User: The target is a YtkA-like domain-containing protein from Rhodospirillales.

Target sequence: MRLKLMAVMSMVVGLGAASSTALADPRDYRFEAVDSQVAVSSTATVAVRLIHLPDGKPVAGAILFQPRMEMPMGNMAPMPTKVAPNTPDGKGIYPFTADIGMAGPWTLTVSAKVQGEATTISGSVPFVAAAAAHSSADHKH

Starting nanobody, numbered sequentially: QVQLQESGGGLVQAGGSLRLSCAASGSISSNSHTTWYRQAPGKQREWVATMMSDGRKIYASSVEGRFTLSRDNAKNTVYLQMNSLKPEDTAVYYCNLFDDSKHYWGQGTQVTVSS

Here is the predicted structure of the unmutated complex.
Amino acid sequence: MRLKLMAVMSMVVGLGAASSTALADPRDYRFEAVDSQVAVSSTATVAVRLIHLPDGKPVAGAILFQPRMEMPMGNMAPMPTKVAPNTPDGKGIYPFTADIGMAGPWTLTVSAKVQGEATTISGSVPFVAAAAAHSSADHKH
Amino acid sequence: QVQLQESGGGLVQAGGSLRLSCAASGSISSNSHTTWYRQAPGKQREWVATMMSDGRKIYASSVEGRFTLSRDNAKNTVYLQMNSLKPEDTAVYYCNLFDDSKHYWGQGTQVTVSS
């Protein structure tokens, strides 16, 4: 008679209950802006943080891909612009360079592959581009 | 699901004032942005102003100093006070809410400024 049969039965019951609908949920993650206000610039820096909501911690080492930066227009297709990833900081910040040609609202949509998750995580993050204040007093110099 | 309703549009003489309202029904998170756009006949929709979730207010240069955003959180409503109106301000004004990774749009309210 094997003493391990009772321990295996207990461990199998715990593992065998995995048929629940509580399997990996992409809603456990959220992208958020590092700073929602960004510059009007052909080389604007736009950065997001990826947060694992159950523990509130930033997710490092994710692979972010297929970024889209678009101005929402409502009754017509959004106006896209160029956006490219930069090197992550290794601590959960994921920077991008974007061509932000005009002031107003911009939306970054991006996907992430997270270690240990089978499902691609996707999300959208709002930014507002403001023109840099220029010196209107330069005429008086 | 959130629904938006703009109101407060109308006909006004140049130099007059109007107050637009963007009322949201449903649950809104503390991380929402509310944006006003406008579209004149035959023109592309243009950005007017944005109320950020932290209370920062950003205006298009064509309206800065004349238009003012405010918010009543108890009513889930953002206001656009439009002063010193010009004929060039004539447009349908649209409200956009970005909340929880989604954009919501109102149906628009007409503003007509006569000279």
């Amino acid at each position: 008679m094997r003493l391990k049969l009772m321990a295996v039965m207990s461990m199998v019951v715990g593992l065998g209950a995995a048929s629940s609908t509580a399997l990996a949920d992409p809603r456990d993650y959220r992208f958020e802006a590092v700073d929602s206000q960004v510059a009007v610039s052909s080389t604007a820096t736009v950065a997001v943080r990826l947060i694992h909501l159950p523990d509130g911690k930033p997710v490092a080492g994710a692979i972010l891909f297929q970024p889209r930066m678009e101005m929402p227009m409502g009754n017509m297709a959004p106006m896209p612009t160029k956006v490219a990833p930069n090197t992550p900081d290794g601590k959960g910040i994921y920077p991008f360079t974007a061509d932000i040609g005009m002031a107003g609202p911009w939306t970054l949509t991006v996907s992430a592959k997270v270690q240990g998750e089978a499902t691609t995580i996707s999300g959208s993050v709002p930014f507002v581009a403001a023109a840099a204040a220029h010196s209107s007093a330069d005429h008086k110099h | 699901q959130v629904q938006l309703q703009e109101s407060g549009g109308g006909l006004v003489q140049a130099g007059g004032s109007l107050r637009l309202s963007c009322a949201a029904s449903g649950s809104i998170s503390s991380n929402s942005h509310t944006t006003w756009y406008r579209q004149a006949p035959g023109k592309q929709r243009e950005w007017v102003a944005t109320m950020m979730s932290d209370g920062r207010k950003i205006y298009a240069s064509s309206v800065e100093g004349r238009f003012t955003l405010s918010r009543d959180n108890a009513k889930n409503t953002v206001y656009l006070q439009m002063n010193s109106l010009k004929p060039e301000d004539t447009a349908v004004y649209y409200c956009n809410l970005f909340d929880d990774s989604k954009h919501y749009w109102g149906q628009g309210t007409q503003v007509t400024v006569s000279s």

Reply: All structures and binding effects here are computed predictions, not measurements.

User: The first step swaps binder F98, in CDR3, which rests against target S124, V125 and P126. Does F98Y hurt predicted binding?

Reply: Yes, badly, and no reliable binding pose emerges. Tyrosine adds only a hydroxyl, so this spot on the target's strand may lack room or a partner for a polar tip.

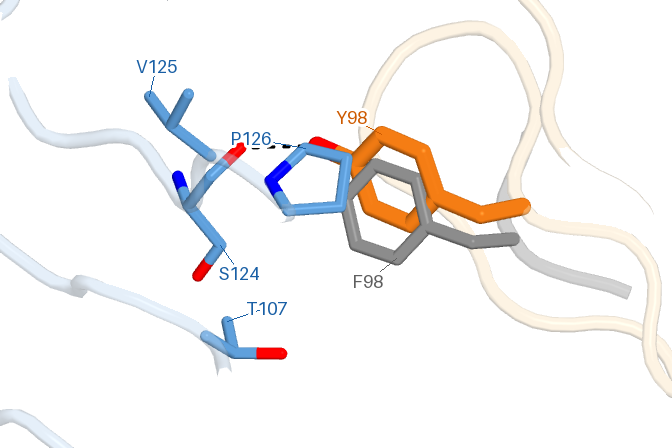
F98Y beside target S124, V125 and P126, with the old side chain gray, the new one orange and target residues blue. The close-ups each come from a single predicted structure, whose polar contacts are dashed; only those that persist from model to model count as bonds in the text.

User: Binder H33, in CDR1, lies against target P126. Determine whether predicted binding rises after H33K.

Reply: No, it falls sharply, leaving the complex uncertain. A flexible, charged lysine is probably a poor substitute for a flat ring against proline.

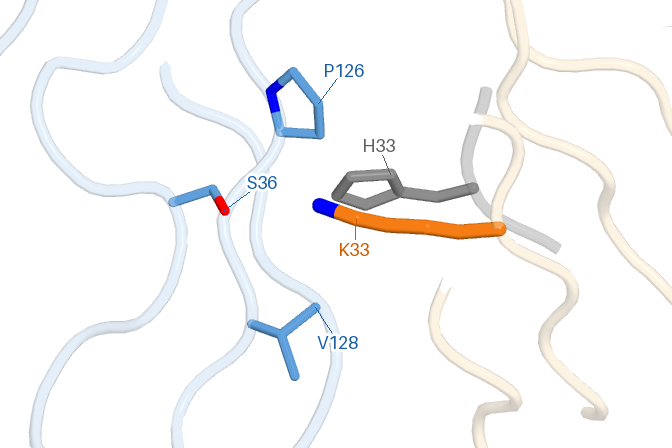
H33K with target S36, P126 and V128.

User: Binder T35, in CDR1, touches target P105, while R56, in CDR2, forms a salt bridge with target D35 and a hydrogen bond with Q37. Tighter or looser after T35W/R56T?

Reply: Much looser, by prediction, with no dependable pose. Tryptophan may crowd P105, and threonine cannot keep the salt bridge, but the effects cannot be separated.

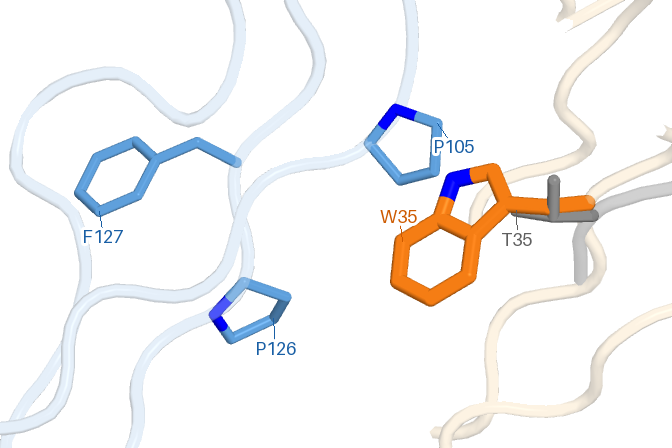
T35W with target P105, P126 and F127.

User: What is the expected outcome of R56A/F98Y, changing the binder's contacts with target D35 and Q37 and with S124 to P126?

Reply: Probably greatly diminished binding, with no convincing placement. F98Y is already damaging alone, so this says little about alanine at 56.

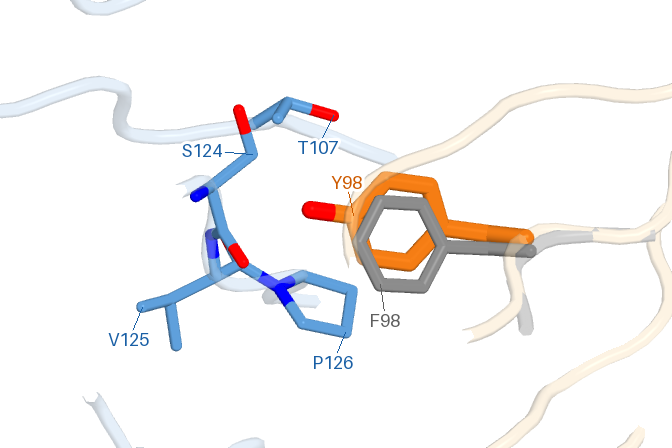
F98Y, overlaid on the earlier design's pose, with target T107, S124, V125 and P126.

User: Does T35R/R56M hurt? Again, binder T35 meets target P105, and R56 meets target D35 and Q37.

Reply: Yes, predicted binding suffers heavily and the pose is unresolved. The pair puts a long, charged side chain beside a proline and removes the charge facing target D35. Either could be responsible.

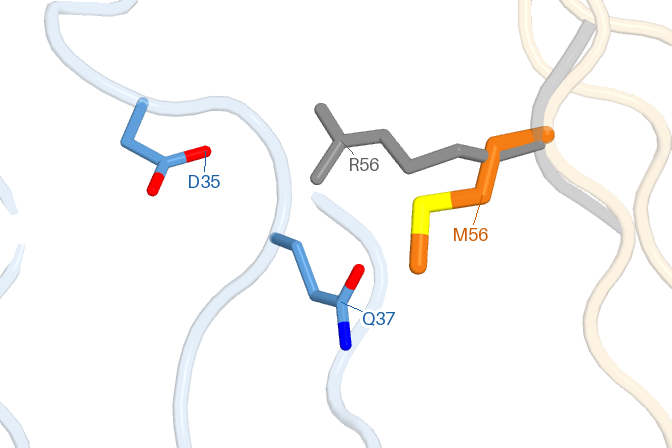
R56M, overlaid on the earlier design's pose, with target D35 and Q37.

User: Determine whether predicted binding rises with R56H alone, at that same contact with target D35 and Q37.

Reply: No, it drops steeply, and no trustworthy pose remains. Histidine is shorter and mostly neutral, which suggests that arginine's reach or charge matters. The starting design is still the baseline.

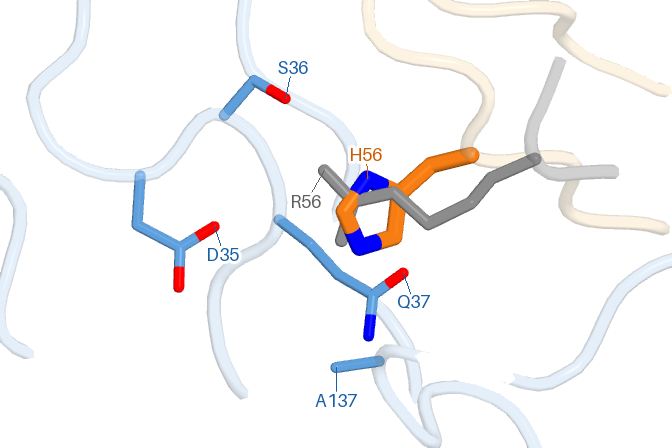
R56H with target D35, S36, Q37 and A137.

User: Back to binder H33, against target P126. Tighter or looser after H33W?

Reply: Tighter, the prediction says, and this becomes the baseline. W33 keeps P126 and also reaches target S36, F127 and V128. The broader ring plausibly covers more of this largely nonpolar strand, outweighing some losses: binder Q39 and R45 let go of target N75, and binder T50 eases away from V128.

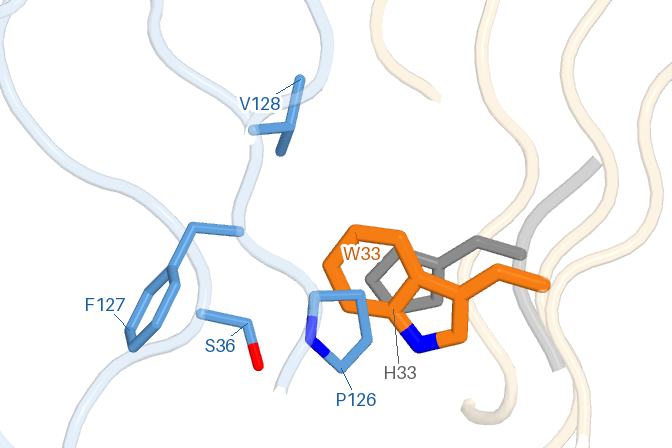
H33W with target S36, P126, F127 and V128.

User: In this baseline, binder R56 only grazes target S36 and Q37, and F98 sits against target T107, S124 and P126. What is the expected outcome of R56W/F98W?

Reply: Probably far weaker binding, with no credible pose. As with tyrosine, a larger ring at 98 may fit poorly, though the swap at 56 could equally explain it.

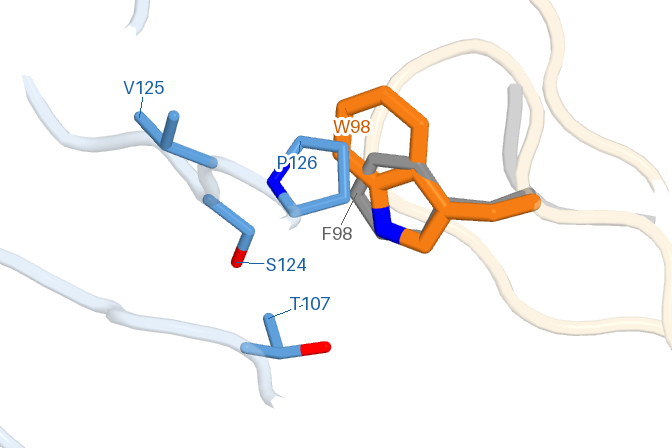
F98W with target T107, S124, V125 and P126.

User: Binder M52, in CDR2, contacts target Q37 and V128, and S101, in CDR3, hydrogen-bonds to the backbone of target S124. Does M52R/S101E hurt?

Reply: Yes, the predicted loss is large. R52 hydrogen-bonds to Q37 but no longer covers V128, while E101 keeps the backbone bond and leans on target G123 and S124. Lost nonpolar packing or the cost of partly burying charges may be responsible, but neither swap is isolated.

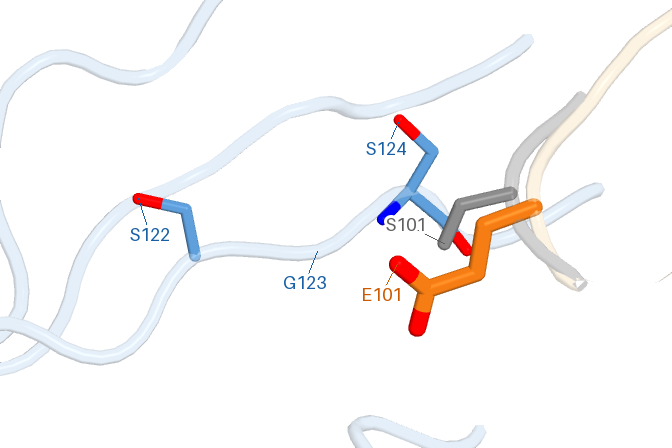
S101E with target S122, G123 and S124.

User: Binder T50, in CDR2, just brushes target V128, as R56 does S36 and Q37. Determine whether predicted binding rises after T50L/R56A.

Reply: No, it falls a long way, and the binder's placement is unclear. Leucine might crowd the interface, or losing arginine might be enough.

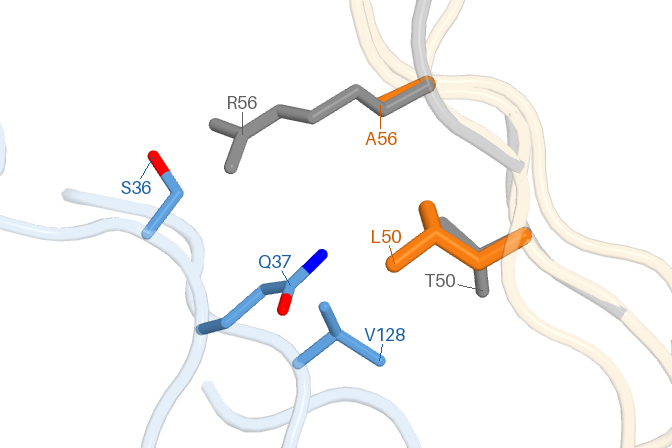
T50L/R56A, overlaid on the earlier design's pose, with target S36, Q37 and V128.

User: Tighter or looser after R56K, replacing that light touch on target S36 and Q37?

Reply: Neither, really: predicted binding is about the same, so the baseline keeps R56. K56 makes no lasting target contact, and binder Y37 loses its hydrogen bond to the backbone of target P72. Lysine may be tolerated because it preserves the positive charge.

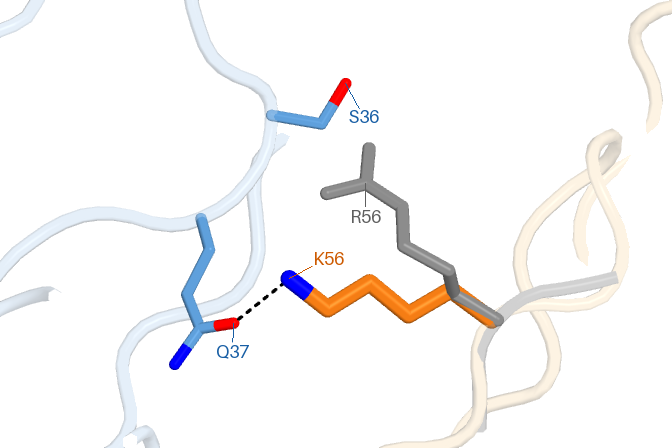
R56K with target S36 and Q37.

User: What is the expected outcome of R56S/S101A? Binder R56 skims target S36 and Q37, and S101 bonds to the backbone of target S124.

Reply: Probably much diminished binding, without a well-defined complex. The pair removes both a positive charge and a hydroxyl able to hydrogen-bond, so the cause is ambiguous.

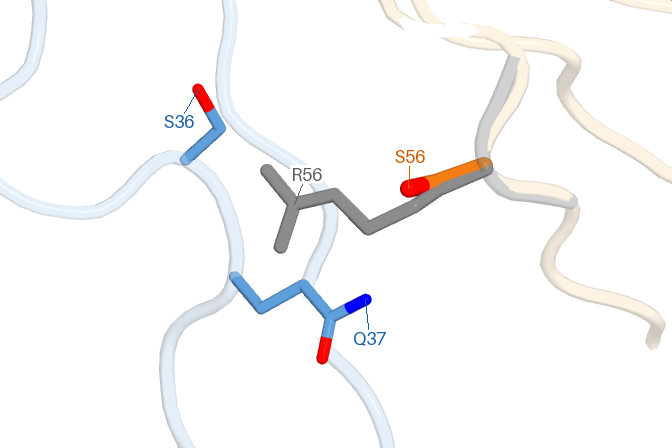
R56S, overlaid on the earlier design's pose, with target S36 and Q37.

User: Does R56S hurt by itself, beside target S36 and Q37, with binder S101 retained?

Reply: Yes, severely in the prediction, and again no pose is reliable. S101A is therefore not needed to explain the previous step. Arginine's faint contacts don't account for so large a loss, but longer-range attraction to target D35 would fit the results with lysine, histidine and serine.

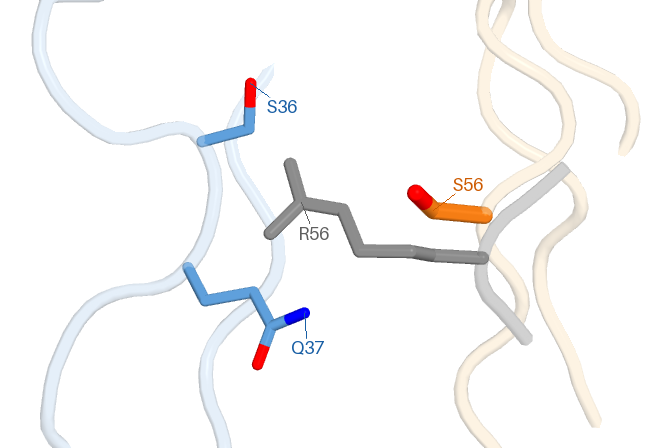
R56S with target S36 and Q37.

User: Binder W33 spans target S36, P126, F127 and V128. Determine whether predicted binding rises after W33V.

Reply: No, it falls, though less drastically than in the previous step. V33 reaches only P126, and binder W105 loses contact with target P72. Being nonpolar seems insufficient here without the ring's breadth, and the baseline keeps W33.

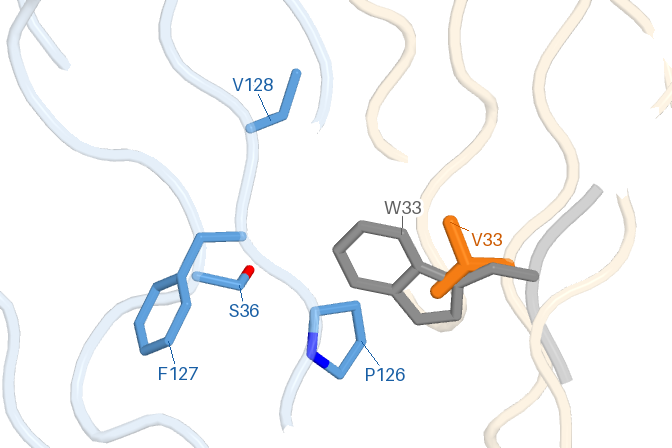
W33V with target S36, P126, F127 and V128.

User: Binder I58, in CDR2, rests on target V128, and S101 bonds to the backbone of target S124. Tighter or looser after I58V/S101N?

Reply: Tighter, as modelled, and both swaps join the baseline. V58 touches target Q37 as well as V128, and N101 keeps the backbone bond, although binder F98 loses contact with target T107. The smaller valine may settle more closely, or the asparagine amide may offer better bonding geometry. Neither can be credited alone.

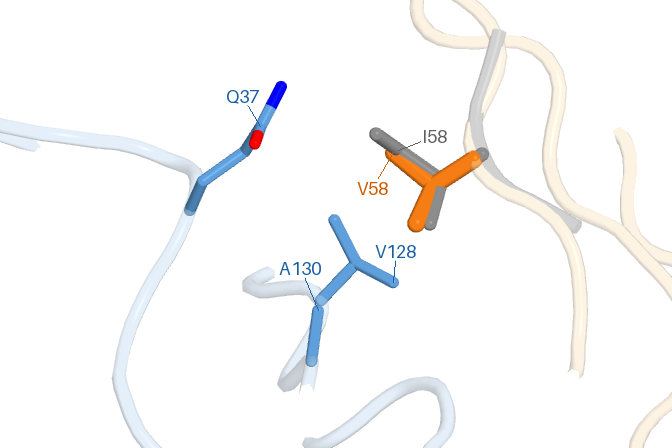
I58V with target Q37, V128 and A130.

User: Which design is best overall?

Reply: The one carrying H33W/I58V/S101N. It is predicted to bind far better than the start, with a confidently modelled interface.

Final sequence: QVQLQESGGGLVQAGGSLRLSCAASGSISSNSWTTWYRQAPGKQREWVATMMSDGRKVYASSVEGRFTLSRDNAKNTVYLQMNSLKPEDTAVYYCNLFDDNKHYWGQGTQVTVSS

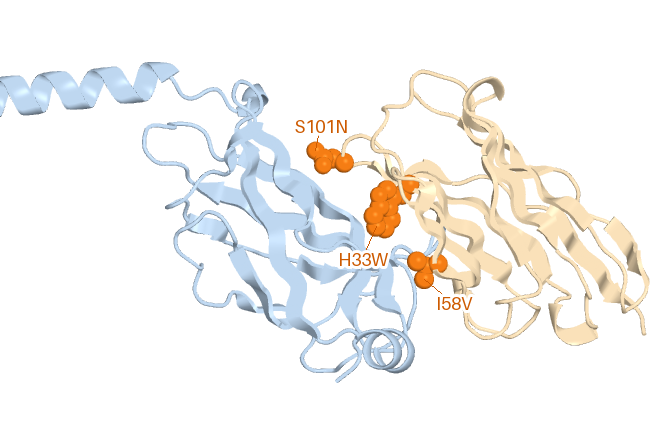
The final complex, with the target pale blue, the binder pale orange and side chains that differ from the start as orange spheres.

User: What does this target want from a binder?

Reply: The predictions favor broad, mostly nonpolar coverage of the target strand from S124 to V128. That means a large aromatic at binder position 33, phenylalanine at 98, and nonpolar side chains such as M52 and V58 against target Q37 and V128. At 101, serine or asparagine supplies a hydrogen bond to the target's S124 backbone.

The modelled interface also relies on target P105, met by binder T35, Y37 and W47, and on the target's P72 to G74 loop, held by binder Y37, R45, H103 and W105. H103 also hydrogen-bonds to target T107. Apart from T35, these binder positions are never varied, so their preferences are unknown.

At binder position 56, the predictions favor a long, positive side chain, arginine or lysine, even where it hardly touches the target. They disfavor histidine or serine there, lysine or valine at 33, and tyrosine at 98. Bulky residues at 35, leucine at 50, tryptophan at 98 and new charges at 52 and 101 also call for caution, though that evidence comes only from paired swaps.